The target was a DNA-binding MarR family transcriptional regulator from Brevundimonas.

Target sequence: MPNFAVTPQDYPGAVPGDFRLRSMDMAAAIQIARASAPAMTLTQLAVFLTIASEEGLRLKDLCARTRESQATISRSVGLLTTTGYRGTRKSGYGLVALLGDLNDGRVRRAALTADGRRLFAEIECAFQ

Starting antibody Fv, numbered sequentially along each chain: VH: QVQLKESGPGLVAPSQSLSITCTVSGLSITSDRMNWVRQPPGKGLEWLGMIDRNGTPTYNSTLKSRLSISKDNSKSQIFLKMNSLQTIDDARYYCVRALWVNGNLDYWGQGTLVTVSA VL: QAVVTQESALTTSPGETVTLTCRSSTGAVTNDHEANWVQEKPDHLFTGLIGATNNRVPGVPARFSGSLIGDKAALTITGAQTEDEAIYFCALRYVNAWVFGGGTKLTVL

The two are predicted to dock like this:
């Protein structure tokens, strides 16, 4: 399939130089995520990427950022952690941890684990 | 060979602002977190803040109102600004790389001495 | 606010094994704190030794190792050398912040 690259003269407002469609970058990023976590849903990926872009959010902040319900966020974060979703015995993906706040250990904040940071770095390589 | 080099004013008058630039060579600052740390004379280390990969800063909560951290990926530079300096802010100021994948604080600059005096 | 505590000073001899510890006021130190060990030598020369609890920075001698021992992070120097006389700081990660310990002055006699 030669010539899938977009050139400036083919589209209004075309980008300069070495053309790369954003949809191709997105597809590659999704395939990288699926290789690491084959059962990951789009909602879980969205929550993961939200945490990756701003570590330290509480679950209620994640609800606001993603516009998802508390139930959805709790379930998604649970599956992203090593312990899995609350109320299940399945292991989670181990990509996220809920950590105690520096000033108040009762406050839990979402952060990436080392495995999560590796996955995010691989995903970002898709856009390069 | 990796080098982090801080460049600052040396001497600052009380109540004035501090600006320090960390220039990095031998590695990219785009993909890692960059930290500012200070050491007052004869004392331990105090973490001031960091700038995340996407340019979002986080600050030590006790100093947050006086701090601003930014970066310019294209110039390989990280910036620290601190307002309202007093003698308690006398310290050697360091920039420090935290490797993204594991958080290792592996590369430290030589630091730049800042003295607050009239 | 979390406080990170280290021994203020330790003395060892060349060839001996010495262990420095790093405790958190918030509870047990875990791998999520990504404990770091940093060496300070004269004049204000800081070198990262260990990160992520036990990950040796490339180029650091194999006699330096990191671990968790009980509720603490630990730096072990197996076969201490005279050039290991220095101040050793630990740092613990609290989400997107770091807290440094007060430092341990290691004397090698």
């Amino acid at each position: 399939m030669p010539n899938f690259a977009v050139t400036p003269q083919d589209y209004p407002g075309a980008v300069p130089g070495d053309f790369r469609l954003r949809s191709m970058d997105m597809a590659a990023a999704i395939q990288i995520a699926r290789a690491s976590a084959p059962a990951m849903t789009l909602t879980q990926l969205a929550v993961f990427l939200t945490i990756a872009s701003e570590e330290g959010l509480r679950l209620k902040d994640l609800c606001a950022r993603t516009r998802e319900s508390q139930a959805t966020i709790s379930r998604s974060v649970g599956l992203l952690t090593t312990t899995g979703y609350r109320g299940t015995r399945k292991s989670g993906y181990g990509l996220v941890a809920l950590l105690g706040d520096l000033n108040d250990g009762r406050v839990r904040r979402a952060a990436l684990t080392a495995d999560g940071r590796r996955l995010f770095a691989e995903i970002e390589c898709a856009f390069q | 060979q990796v080098q982090l080099k801080e460049s600052g004013p040396g001497l600052v008058a009380p109540s004035q602002s501090l600006s320090i630039t960390c220039t990095v060579s031998g590695l990219s600052i785009t993909s890692d977190r960059m930290n500012w740390v200070r050491q007052p004379p004869g004392k331990g280390l105090e973490w001031l803040g960091m700038i995340d990969r996407n340019g979002t800063p986080t600050y030590n909560s006790t100093l947050k109102s006086r701090l601003s951290i930014s970066k310019d990926n294209s110039k390989s530079q990280i910036f620290l600004k601190m307002n309202s300096l007093q003698t308690i802010d006398d310290a050697r100021y360091y920039c420090v790389r935290a490797l993204w994948v594991n958080g290792n604080l592996d590369y430290w600059g030589q630091g730049t001495l800042v003295t607050v005096s009239a | 606010q979390a406080v990170v505590t280290q021994e203020s000073a330790l003395t060892t001899s060349p060839g001996e094994t010495v262990t420095l510890t790093c405790r958190s006021s918030t509870g047990a130190v875990t791998n999520d704190h990504e404990a770091n060990w940093v060496q300070e030598k004269p004049d204000h020369l800081f070198t990262g030794l260990i990160g992520a609890t036990n990950n040796r920075v490339p180029g650091v001698p194999a006699r330096f190792s990191g671990s968790l021992i009980g509720d603490k992070a630990a730096l072990t120097i197996t076969g201490a050398q005279t050039e290991d006389e220095a101040i050793y700081f630990c740092a613990l990660r609290y989400v997107n912040a770091w807290v440094f310990g007060g430092g341990t002055k290691l004397t090698v006699l």

Every structure and binding outcome described here was computed, not measured.

## Design 1: VL Y94F

VL Tyr94, in CDR-L3, rested against target Leu102. In the presence of Y94F, predicted binding appeared unaffected, and the starting design was retained. Phenylalanine kept the contact, suggesting that the hydroxyl was dispensable.

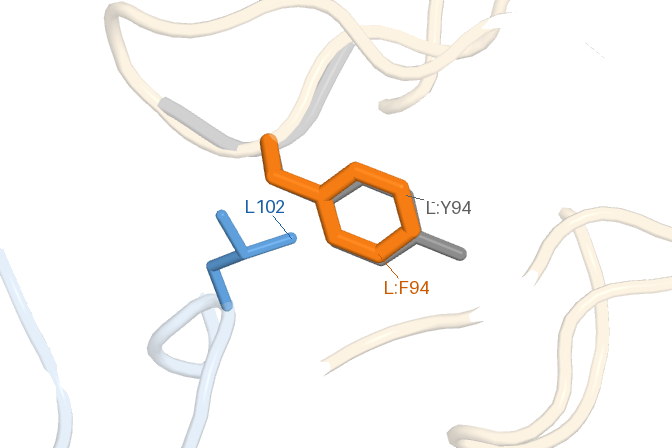
VL Y94F beside target Leu102, with the old side chain gray, the new one orange and the target blue. In every panel, a dashed line is a polar contact in that particular model; the text counts only contacts that most of the models share.

## Design 2: VL D32N/V95E

VL Asp32 (CDR-L1) lay against target Leu99, and VL Val95 (CDR-L3) against target Leu99 and Arg109. With D32N/V95E, predicted binding came out far weaker than for the best design so far. No reliable binding arrangement emerged. A charge beside the leucine may have been costly, but neither replacement was tested alone.

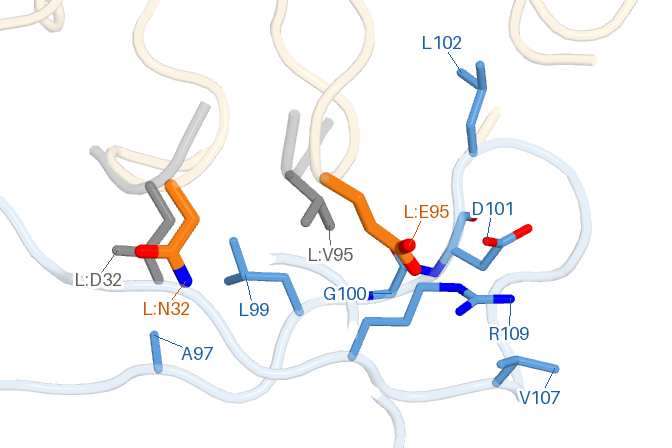
VL D32N/V95E laid onto the earlier design's pose, near target Leu99 and Arg109.

## Design 3: VH V101I

VH Val101, in CDR-H3, grazed target Ala114, Arg117 and Arg118. As far as predicted binding went, V101I was neutral and was not kept. Isoleucine leaned on both arginines and hydrogen-bonded to Arg117 through its backbone, but contacts lost at VH Arg53 and Trp100 may have offset this.

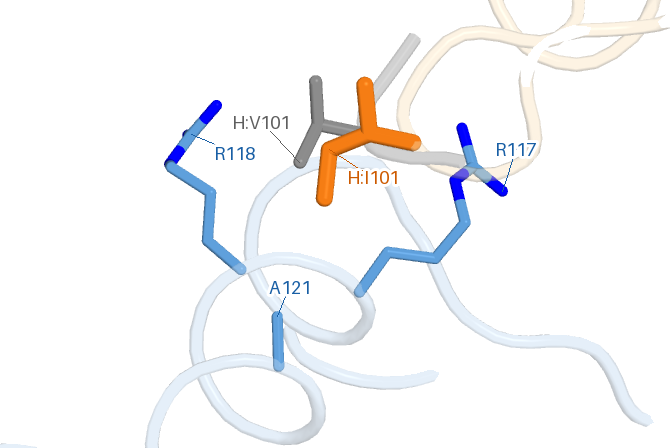
VH V101I with target Arg117, Arg118 and Ala121.

## Design 4: VH R53I/N54Q

In CDR-H2, VH Arg53 touched target Phe120 and formed a salt bridge with target Glu124, while VH Asn54 hydrogen-bonded to the backbone of target Ser53. Predicted affinity for R53I/N54Q was severely compromised. The complex could not be modelled with confidence, plausibly because isoleucine cannot pair with glutamate, although the longer amide at VH 54 may also have mattered.

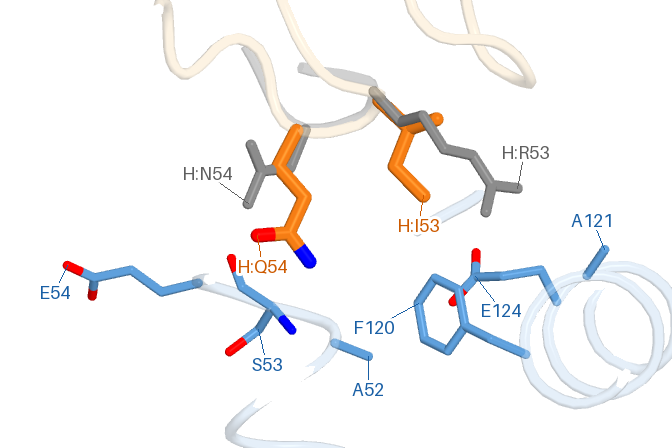
VH R53I/N54Q near target Ser53, Phe120 and Glu124.

## Design 5: VL D32W/Y94M

VL Asp32 and Tyr94 contacted target Leu99 and Leu102, respectively. In the presence of D32W/Y94M, predicted binding appeared greatly diminished, and the antibody's placement became uncertain. The bulky indole or the loss of the ring at VL 94 could have been responsible.

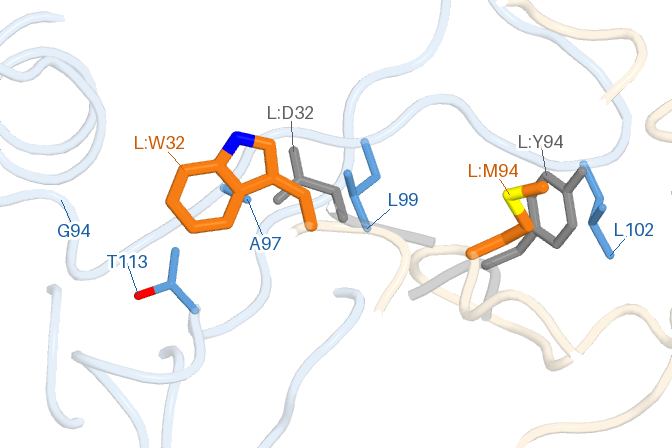
VL D32W/Y94M near target Ala97, Leu99 and Leu102.

## Design 6: VH N102D

VH Asn102, in CDR-H3, only brushed target Arg117. With N102D, predicted binding came out stronger, making this the best design so far. Aspartate lightly touched target Arg117 and Arg118, while some contacts elsewhere lapsed. A negative charge beside these helical arginines probably helped even without a steady salt bridge.

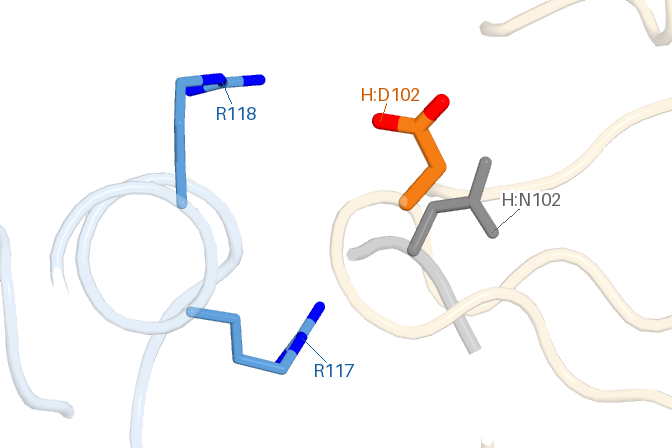
VH N102D beside target Arg117 and Arg118.

## Design 7: VL A97W/V99M

In CDR-L3, VL Ala97 skimmed target Leu102 and VL Val99 rested against it. For predicted binding, A97W/V99M was neutral and was not adopted. Both larger side chains met the leucine, which had perhaps been adequately covered already.

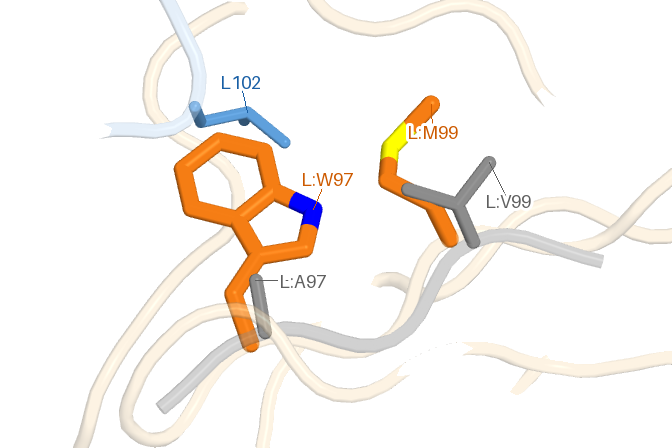
VL A97W/V99M around target Leu102.

## Design 8: VL A97S

VL Ala97 made only glancing contact with target Leu102. Predicted affinity for A97S was essentially unaltered, and alanine stayed. Serine made no lasting contact, and VL Arg93 lost a hydrogen bond to the backbone of target Leu112. VL 97 thus seemed to contribute little.

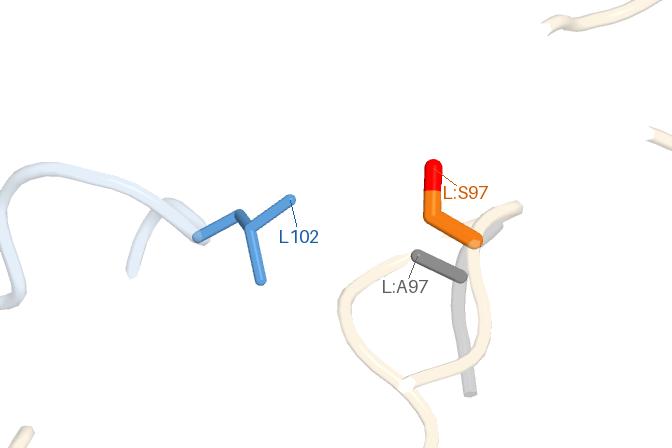
VL A97S near target Leu102.

## Design 9: VH W100Y and VL N31R

VH Trp100 (CDR-H3) lay against target Arg117 and Phe120 and hydrogen-bonded with the arginine; VL Asn31 (CDR-L1) had no steady target contact. In the presence of W100Y/N31R, predicted binding appeared enhanced, and both were carried forward. Tyrosine stayed against Arg117, keeping the hydrogen bond from its own backbone, and VL Val95 reached target Glu55. VL Arg31 made no lasting contact. The contacts did not clearly explain the gain or assign it to either replacement.

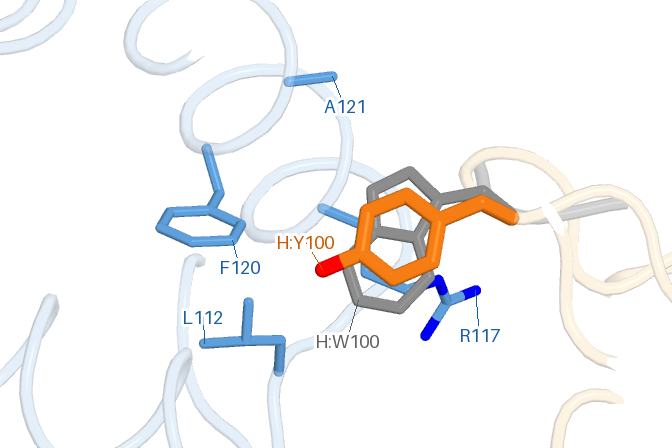
VH W100Y among target Leu112, Arg117, Phe120 and Ala121.

## Design 10: VH G103L and VL Y94F

VH Gly103 (CDR-H3) scarcely reached target Arg117, and VL Tyr94 contacted target Leu102. With G103L/Y94F, predicted binding came out about equal to the best design so far, which stood. Leucine settled against Arg117 and phenylalanine against Leu102, while gains and losses elsewhere may have cancelled.

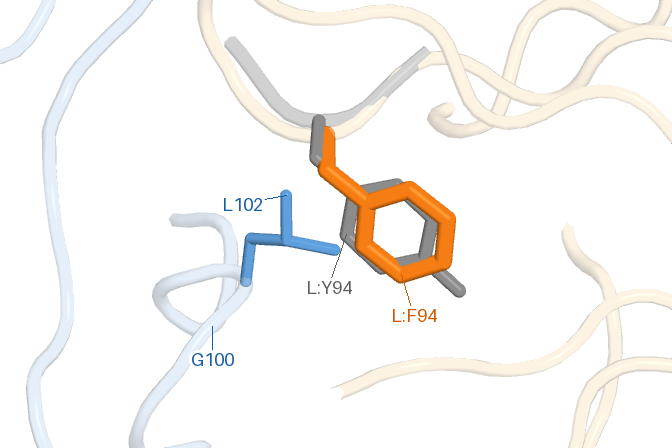
VL Y94F with target Gly100 and Leu102.

## Design 11: VH Y100L and VL D32G

VH Tyr100 lay against target Arg117 and bonded to it through the backbone, while VL Asp32 now touched target Ala97. As far as predicted binding went, Y100L/D32G was detrimental. Leucine preserved both interactions with Arg117, but glycine only grazed target Ala97 and Leu99. Losing either the aromatic face beside the arginine or the VL side chain could explain the decline.

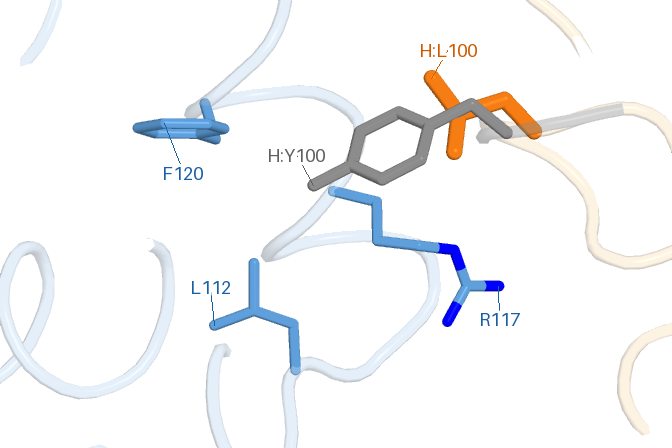
VH Y100L near target Leu112, Arg117 and Phe120.

## Design 12: VH R53Y and VL E34M

VH Arg53 and VL Glu34 (CDR-L1) formed salt bridges with target Glu124 and Arg117, respectively. Predicted affinity for R53Y/E34M was badly compromised. Tyrosine just reached target Phe120, and methionine lay along target Ala114 and Arg117. Such nonpolar contact apparently could not substitute for the charge pairs.

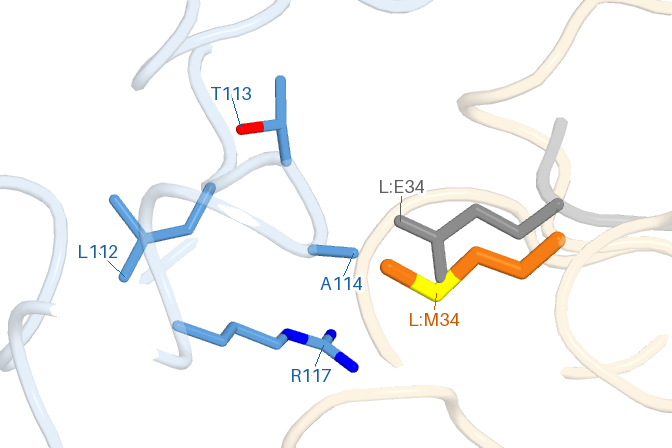
VL E34M beside target Ala114 and Arg117.

## Design 13: VH R33K and VL N96M

VH Arg33 (CDR-H1) paired with target Glu55 but sat near the like-charged target Arg117; VL Asn96 (CDR-L3) lightly touched Glu55. In the presence of R33K/N96M, predicted binding appeared diminished. Lysine kept the salt bridge and avoided Arg117, and methionine rested on Glu55. The acidic residue may have preferred arginine's broader hydrogen bonding or a polar neighbor at VL 96.

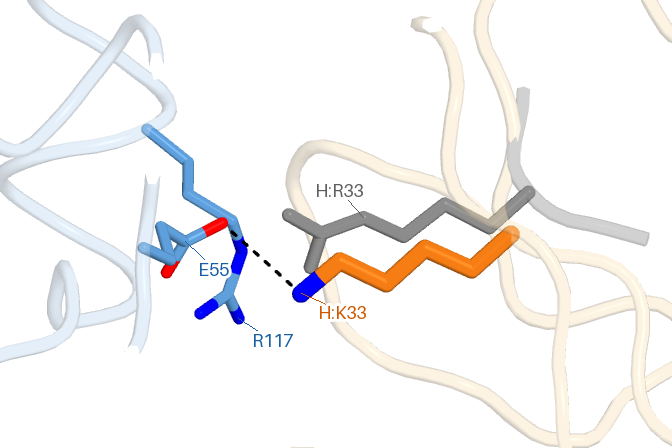
VH R33K with target Glu55 and Arg117.

## Design 14: VH Y100W and VL V95D

VH Tyr100 engaged target Arg117, and VL Val95 touched target Glu55 and Leu99. With Y100W/V95D, predicted binding came out far weaker than for the best design so far, and no dependable pose was found. Because tryptophan had been accommodated earlier, the likelier cause was aspartate, placed between a leucine and another acid.

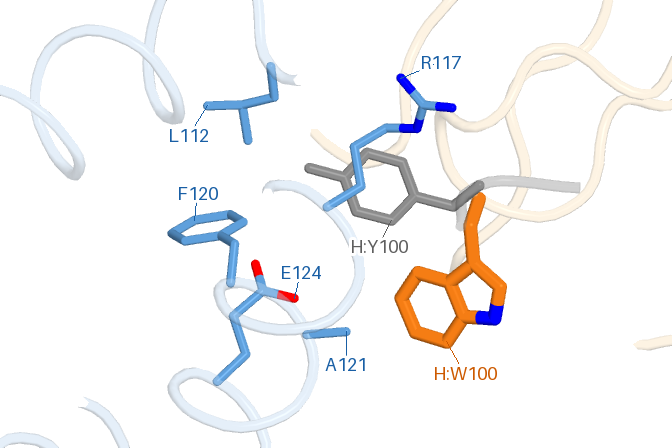
VH Y100W laid onto the earlier design's pose, near target Arg117, Phe120 and Ala121.

## Design 15: VH R33N/G103E

VH Arg33 formed a salt bridge with target Glu55, and VH Gly103 brushed target Arg117. For predicted binding, R33N/G103E was strongly detrimental. Glutamate gained a salt bridge with Arg117, but asparagine lost steady contact with the target. The new pair seemingly could not repay the loss at Glu55, though glutamate may have carried its own cost.

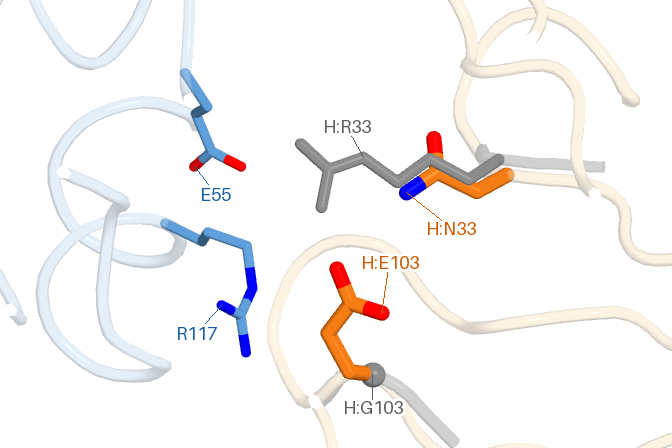
VH R33N/G103E with target Glu55 and Arg117.

## Design 16: VH Y100R and VL V95I

VH Tyr100 lay against target Arg117, and VL Val95 against target Glu55 and Leu99. Predicted affinity for Y100R/V95I was heavily compromised. VH Arg100 kept the backbone hydrogen bond, but its side chain left Arg117 for target Ala121 and a salt bridge with Glu124. Isoleucine contacted target Leu99 and Arg109, as valine had originally. This pointed tentatively to the exchange of a ring for a positive charge near Arg117.

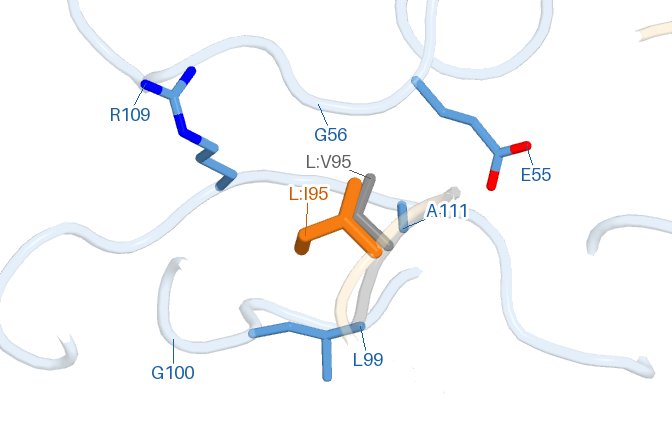
VL V95I among target Glu55, Leu99 and Arg109.

## Design 17: VH L99E/G103L

In CDR-H3, VH Leu99 had no steady target contact and VH Gly103 grazed target Arg117. In the presence of L99E/G103L, predicted binding appeared enhanced, and both were kept. Leucine rested against Arg117, while glutamate made no lasting contact. Elsewhere, VH Asn54 regained its bond to target Ser53, VH Ser61 bonded to target Asn103, and VH Tyr100 reached target Ala121. Since G103L had been neutral alongside VL Y94F, glutamate may have helped indirectly, through charge or loop shape.

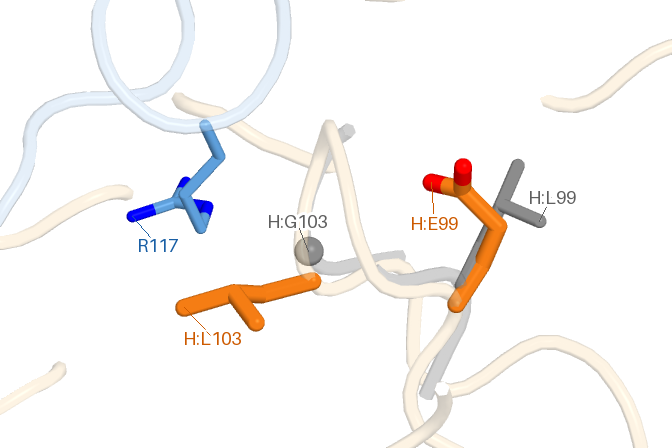
VH L99E/G103L near target Arg117.

## The resulting antibody and the target's preferences

Design 17 was the best overall, carrying VH L99E/W100Y/N102D/G103L and VL N31R. It had a confidently modelled interface and was predicted to bind far better than the starting antibody.

Final sequence: VH: QVQLKESGPGLVAPSQSLSITCTVSGLSITSDRMNWVRQPPGKGLEWLGMIDRNGTPTYNSTLKSRLSISKDNSKSQIFLKMNSLQTIDDARYYCVRAEYVDLNLDYWGQGTLVTVSA VL: QAVVTQESALTTSPGETVTLTCRSSTGAVTRDHEANWVQEKPDHLFTGLIGATNNRVPGVPARFSGSLIGDKAALTITGAQTEDEAIYFCALRYVNAWVFGGGTKLTVL

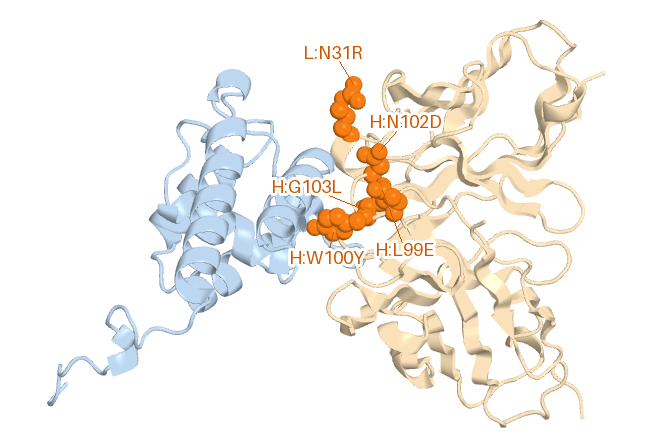
The final complex, with the target pale blue, the antibody pale orange and the changed side chains as orange spheres.

Around the target helix bearing Arg117 and Arg118, the predictions favored acidic and nonpolar partners together. VL Glu34 paired with Arg117, while VH Tyr100 and Leu103 lay against it, and VH Asp102 ultimately formed a salt bridge with Arg118. The target's acids were best met by arginines: VH Arg33 and VL Arg93 at Glu55, and VH Arg53 at Glu124. Target Leu99 and Leu102 suited a small hydrophobic residue at VL 95 and an aromatic ring at VL 94, with no predicted gain from extra bulk at VL 97 and 99.

The predictions disfavored designs that removed the original salt bridges, put an acid at VL 95, gave up the ring at VH 100 or replaced VL Asp32. Each of these warnings came from paired replacements, so individual blame remained an inference.